Designing a minibinder against UPF0235 protein CL891_00085

The target is UPF0235 protein CL891_00085 from a Dehalococcoidia bacterium.

Target sequence: MSYLKIKVQTNAKQSGVVNFIGGVLKVRVRAVPVDGKANLELVDLLGKILKLDSSEIRLVRGSRSRDKLVELKGISDEEIGQRISIDAS

Starting binder: DKEKEVKEKFAQMIYAIVDAAEDRAKEIYIREGISEEERYDLLDEIAERAEKKLREMYKNPSLKEMKELYEEYKNSDPEEYAKEKGEKIIKALQ

The two are predicted to dock like this:
Amino acid sequence: MSYLKIKVQTNAKQSGVVNFIGGVLKVRVRAVPVDGKANLELVDLLGKILKLDSSEIRLVRGSRSRDKLVELKGISDEEIGQRISIDAS
Amino acid sequence: DKEKEVKEKFAQMIYAIVDAAEDRAKEIYIREGISEEERYDLLDEIAERAEKKLREMYKNPSLKEMKELYEEYKNSDPEEYAKEKGEKIIKALQ
Repeated sequence: MSYLKIKVQTNAKQSGVVNFIGGVLKVRVRAVPVDGKANLELVDLLGKILKLDSSEIRLVRGSRSRDKLVELKGISDEEIGQRISIDAS
Repeated sequence: DKEKEVKEKFAQMIYAIVDAAEDRAKEIYIREGISEEERYDLLDEIAERAEKKLREMYKNPSLKEMKELYEEYKNSDPEEYAKEKGEKIIKALQ
């Protein structure tokens, strides 16, 4: 089980990774944080980047805040970094 | 659809202000020595409280009022507008 710190920018023109600095993955999502839409978009984005099912991704902190903590199953910290680097290229 | 677009723009303004309030609260929590682990729940709480306070202040605006508020936000410096309103919200919540 690995944990990943997320900083979210909502209401962006495009979803995607902004950077990964100091162990914090900064992402932008198109949704505003209404009725959990931004959280659903975040989980979808992470699944694509990390090659994980939604069942392997759990939001454990920051359901309403832009500062979030996500729990990831079946992936190591090293593999997380590698997958993010590949998506950025 | 005009109604959906106006509501989305109004929400955009609301959450820009909430985002600014979160930023201000985070600065305060860090200055007070509150740990990163403790800050997650506190920031989540601030996001909820700030949104609730803003919506109470606007008192269920009509579509016309939503558009007018959004235009005020958009036609000023939106980033500075959000920072000013966010600061006021944080002070009101203390």

All structures and binding outcomes here are computed predictions rather than measurements.

Q: In the starting binder, Asp19 on helix 1 forms a salt bridge with target Arg66, and Ala47 on helix 2 touches target Arg64. What do Asp19Asn and Ala47Tyr do together?

A: Predicted affinity rises, and this design becomes the template, the best so far and the base for the next step. Asn19 loses the salt bridge but keeps its packing and backbone hydrogen bond with target Arg66, while Tyr47 lies against target Arg64 and Ser65. The ring's extra surface may help, but neither mutation is tested alone.

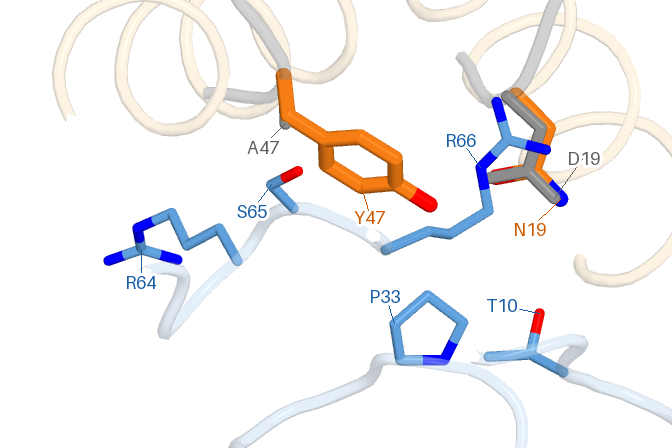
Asp19Asn and Ala47Tyr near target Arg64, Ser65 and Arg66, with old side chains gray, new ones orange and target residues blue. In every panel, a dashed line is a polar contact in that particular model; the description keeps to bonds found in a majority of the models.

Q: Binder Tyr40, on helix 2, rests on the target's strand residues Arg61, Asp67, Lys68 and Leu69. How does Tyr40Leu fare?

A: Predicted binding is about the same, and the template stays. Leucine reaches only target Arg61 and Asp67, which suggests that the ring's further contacts add little.

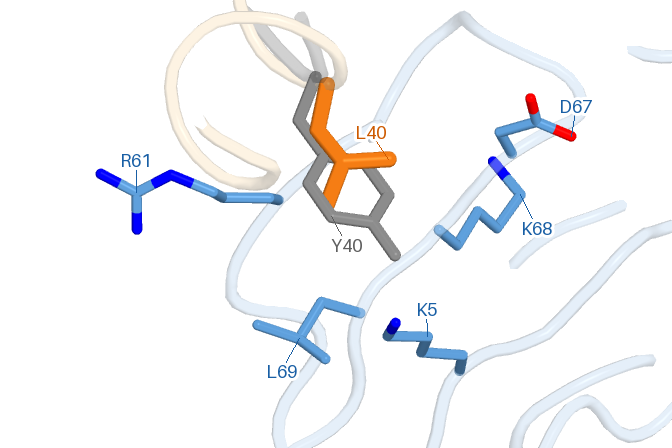
Tyr40Leu with target Arg61, Asp67, Lys68 and Leu69.

Q: Binder Glu22, on helix 1, hydrogen-bonds to target Ser65 and the backbone of target Arg66, and pairs with that arginine's charge. What happens with Glu22Asp?

A: The mutation is predicted to destabilize the complex severely and is dropped. The model finds no reliable binding arrangement. Aspartate keeps the charge but is one carbon shorter, so it probably cannot reach the same partners in this loop.

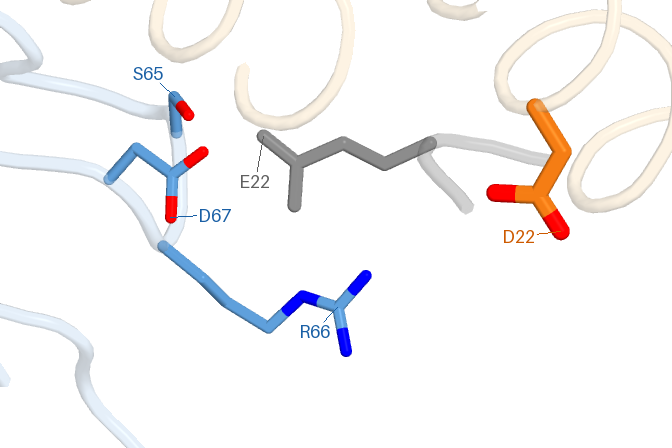
Glu22Asp laid onto the earlier design's pose, beside target Ser65, Arg66 and Asp67.

Q: With binder Glu22 holding target Ser65 and Arg66, and binder Tyr40 covering target Arg61 and Asp67 to Leu69, what comes of Glu22Phe plus Tyr40Trp?

A: The pair ranks far worse and is discarded. The binder can no longer be placed with confidence. Phenylalanine cannot make glutamate's polar bonds, a plausible cause given the previous step, though the bulky tryptophan may also contribute.

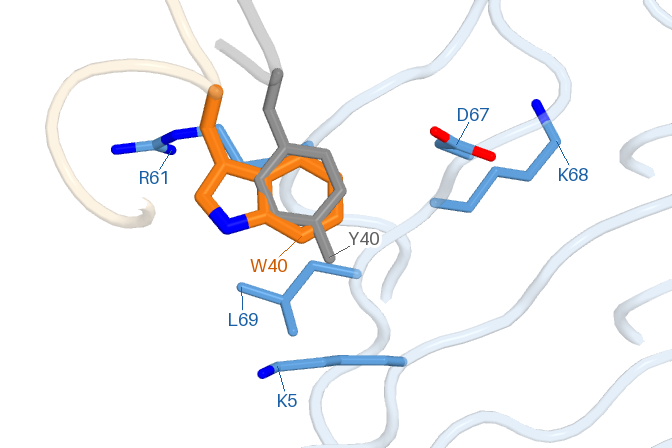
Tyr40Trp with target Arg61, Asp67, Lys68 and Leu69.

Q: Binder Asn19 sits against target Arg66, and binder Glu48, on helix 2, forms a salt bridge with target Arg64. What is the effect of Asn19Asp with Glu48Ala?

A: The predicted effect is negative, so neither is kept. Asp19 regains its salt bridge to target Arg66, while Ala48 touches target Arg64 without pairing with its charge. The two bridges may differ in value, but this step cannot separate the mutations.

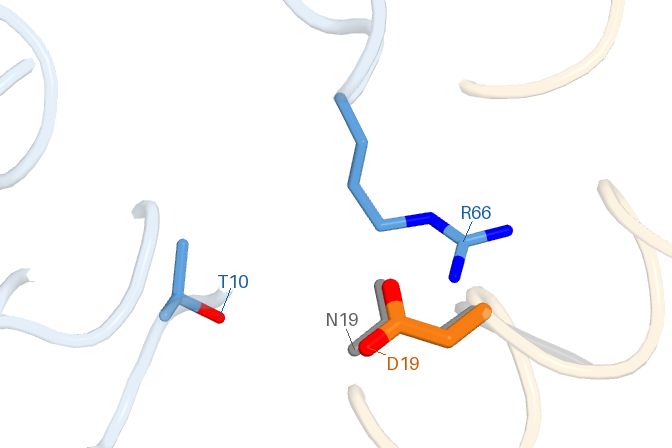
Asn19Asp beside target Thr10 and Arg66.

Q: Binder Tyr15, on helix 1, leans on Pro33 and Val34 in a target loop. What does Tyr15Ser do?

A: It is predicted to weaken binding, and tyrosine stays. Serine still meets target Pro33 but loses Val34. A small polar side chain probably covers this nonpolar patch less well than a ring.

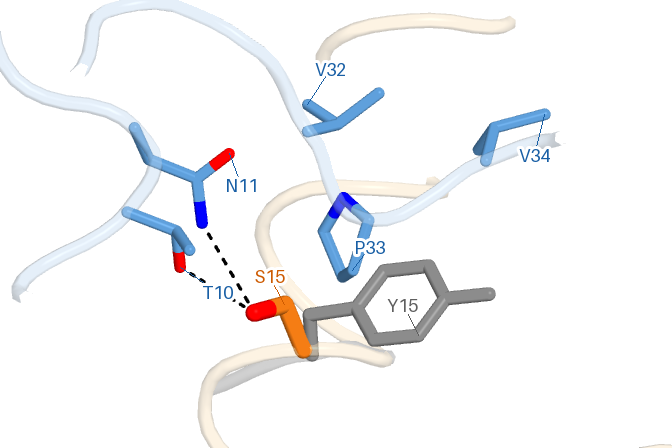
Tyr15Ser beside target Val32, Pro33 and Val34.

Q: Binder Glu48 both touches target Arg64 and pairs with its charge. How does Glu48Gln compare?

A: Predicted affinity falls, and the mutation is set aside. Glutamine keeps the packing but loses the salt bridge. Since the side chains are nearly the same size, the charge is likely what matters, which also fits the step containing Glu48Ala.

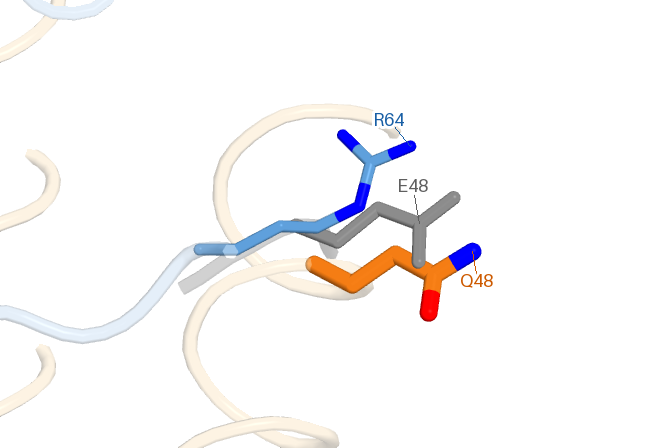
Glu48Gln beside target Arg64.

Q: Binder Glu22 and Asp23, neighbors on helix 1, both form salt bridges with target Arg66. What follows from Glu22Gln and Asp23Glu?

A: Together they are predicted to weaken binding greatly, and the template is unchanged. Gln22 bonds to the backbone of target Arg64 instead, while Glu23 pairs with target Lys7 and comes near the like charge of target Asp67. Binder Asn19 also loses its backbone hydrogen bond to target Arg66. The network around that arginine seems to unravel, though either mutation could be responsible.

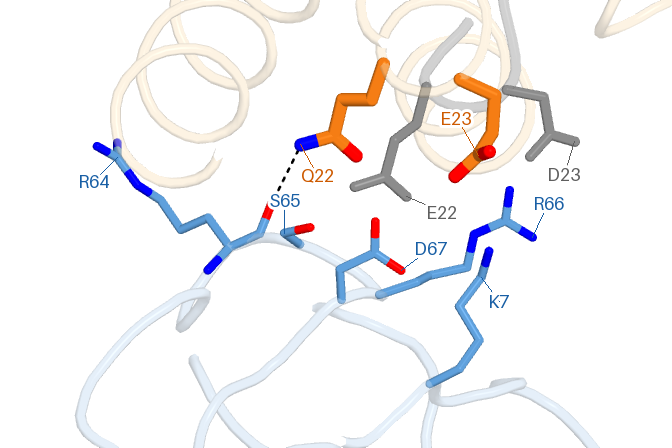
Glu22Gln and Asp23Glu among target Lys7, Arg64, Ser65, Arg66 and Asp67.

Q: Binder Asp23 pairs with target Arg66, and binder Leu43, on helix 2, only grazes target Ser65 and Asp67. How do Asp23Ser and Leu43Phe fare?

A: This design ranks much worse and goes no further. No dependable docking emerges. Serine removes a charge partner for target Arg66, and phenylalanine may crowd the same loop, but their effects cannot be told apart.

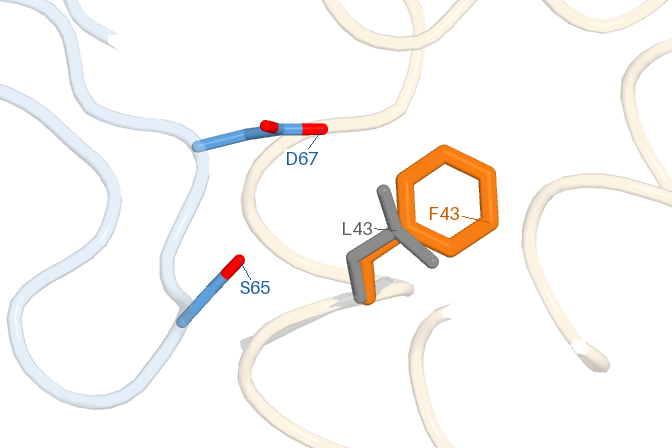
Leu43Phe laid onto the earlier design's pose, near target Ser65 and Asp67.

Q: Binder Met57, on helix 2, has no lasting contact with the target. What does Met57Lys change?

A: It is predicted to stabilize the complex, and the design becomes the new template. Lys57 makes no lasting contact either. Elsewhere, binder Glu36 now rests against target Lys5, and binder Lys26 is no longer close to the like charge of target Arg66. Any benefit appears indirect, and these small shifts do not clearly explain it.

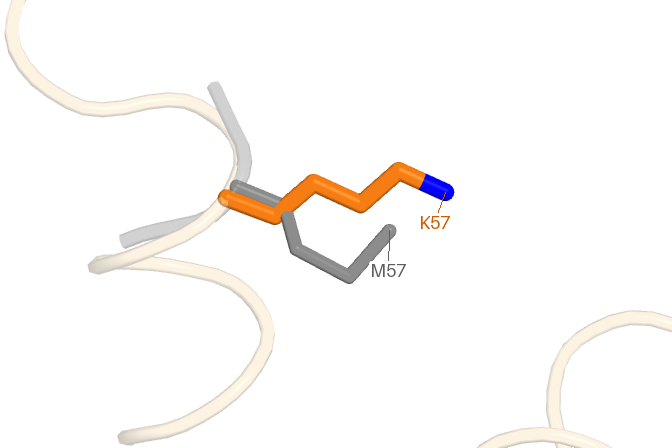
Met57Lys, with no target residue close enough to be drawn.

Q: In this template, binder Leu43 lies against target Asp67. What is the result of Leu43Asp?

A: Predicted affinity falls sharply, so leucine remains. The model cannot settle on a bound position. Aspartate would replace nonpolar packing with a negative charge beside target Asp67, probably bringing both repulsion and the cost of shedding water.

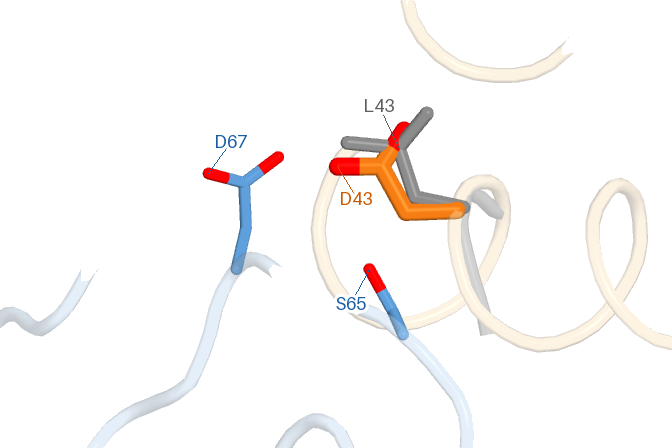
Leu43Asp near target Ser65 and Asp67.

Q: Binder Gly86, on helix 4, makes no consistent contact with the target. What about Gly86Ala?

A: The predicted effect is neutral, and the mutation is not adopted. Ala86 also stays off the interface. Alanine generally suits a helix better than glycine, but no advantage shows here.

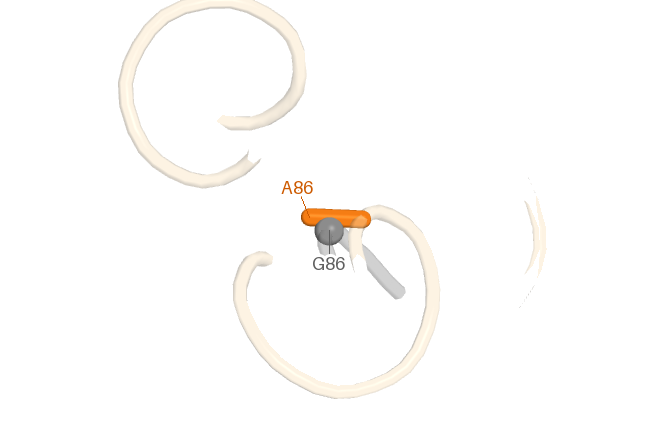
Gly86Ala, with no target residue near enough to be shown.

Q: Binder Asp41, on helix 2, touches target Arg61 and forms a salt bridge with it. How does Asp41Asn rank?

A: It ranks about level with the template, which is retained. Asparagine loses the bridge and only brushes target Arg61. The pairing looks dispensable, perhaps because binder Glu37 can serve the same arginine.

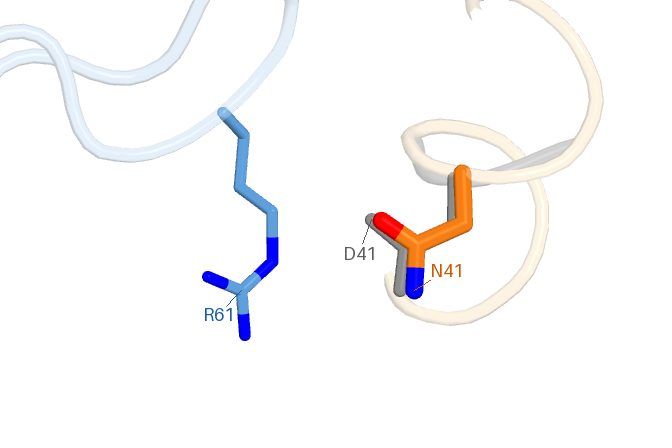
Asp41Asn beside target Arg61.

Q: Binder Lys26, on helix 1, pairs with target Asp67 while sitting near the positive charge of target Lys7. What does Lys26Arg do?

A: Predicted affinity holds steady, and lysine is kept. Arginine preserves the salt bridge and lies near both Lys7 and Arg66 of the target. Either positive side chain seems able to partner target Asp67.

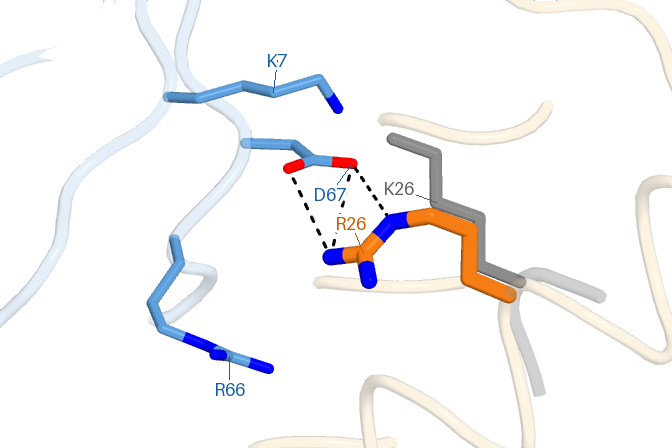
Lys26Arg among target Lys7, Arg66 and Asp67.

Q: Binder Asp41 still pairs with target Arg61. What happens with Asp41Glu?

A: Predicted binding is essentially unchanged, as is the template. The longer glutamate makes no persistent target contact. As with asparagine, losing this bridge appears to cost little.

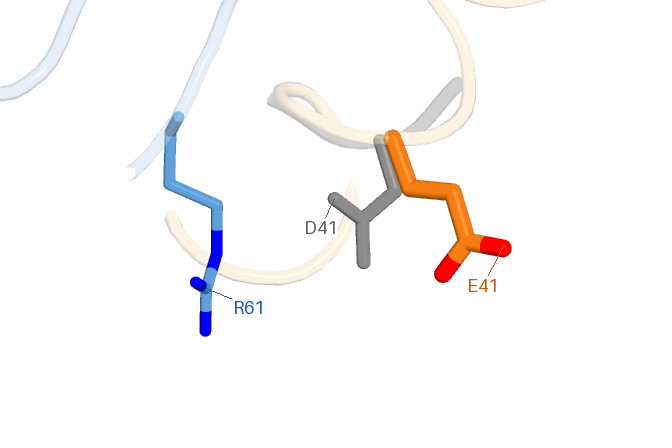
Asp41Glu beside target Arg61.

Q: Binder Asp44, on helix 2, lies against target Gly62 and Arg64, and hydrogen-bonds to target Ser63 and the loop backbone from Ser63 to Ser65. What is the effect of Asp44Ala?

A: It is predicted to strengthen binding and enters the template. Alanine gives up those hydrogen bonds and touches only target Arg64. Binder Asn19 gains a hydrogen bond to target Thr10, binder Lys26 presses against target Asp67, binder Tyr15 shifts from target Val34 to Val32, and binder Tyr47 leaves target Ser65. The smaller side chain may let the helices settle differently, and aspartate's bonds may not have repaid the cost of burying its charge.

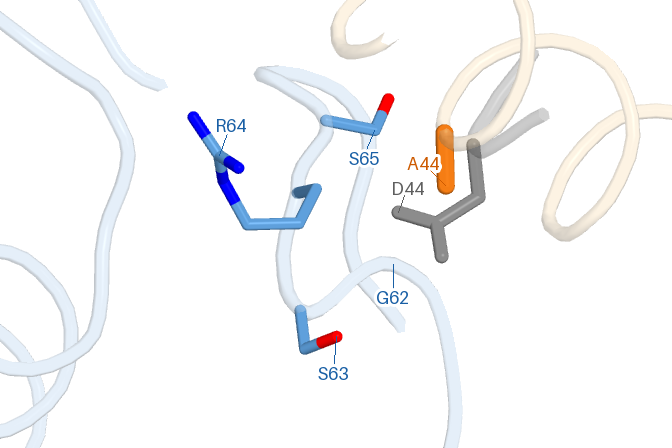
Asp44Ala beside target Gly62, Ser63, Arg64 and Ser65.

The best design overall carries Asp19Asn, Asp44Ala, Ala47Tyr and Met57Lys. It ranks far better than the start, and its interface is predicted with confidence.

Final binder: DKEKEVKEKFAQMIYAIVNAAEDRAKEIYIREGISEEERYDLLAEIYERAEKKLREKYKNPSLKEMKELYEEYKNSDPEEYAKEKGEKIIKALQ

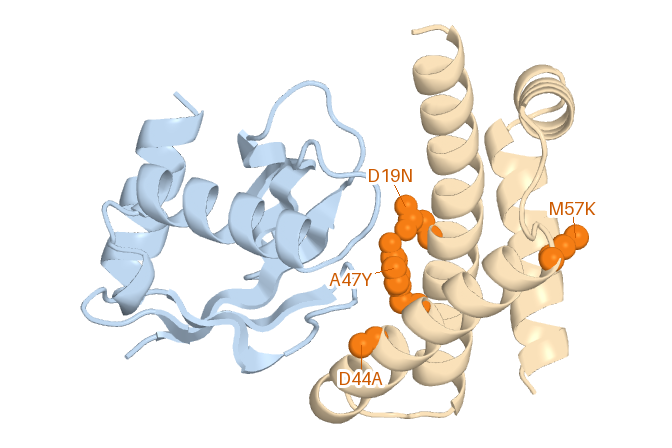
The final complex, with the target pale blue, the binder pale orange and side chains that differ from the start as orange spheres.

Q: What does this target want from a binder?

A: The predictions favor a close fit around the target's Arg64 to Asp67 stretch. On binder helix 1, they favor glutamate at 22, with both the reach and the charge to engage target Ser65 and Arg66. Binder Asn19 and Asp23 also hold that arginine, though neither is tested alone. Position 15 does better with tyrosine than serine against the nonpolar loop around target Pro33, and position 26 accepts lysine or arginine opposite target Asp67.

On binder helix 2, the predictions favor leucine at 43, a small alanine at 44 and negative glutamate at 48 facing target Arg64. In the final model, binder Glu51 also pairs with that arginine, and binder Tyr47 spans target Arg64 and Val34, hydrogen-bonding to the valine's backbone. Position 40 tolerates leucine, position 41 needs no salt bridge, and lysine is preferred to methionine at 57 for unclear reasons.

The changes to avoid, by these predictions, are shortening binder Glu22, placing an acid at 43, removing the charge at 48 and shrinking 15 to serine. Every design that alters binder position 22, 23 or 43 ranks far worse, although several of them combine mutations.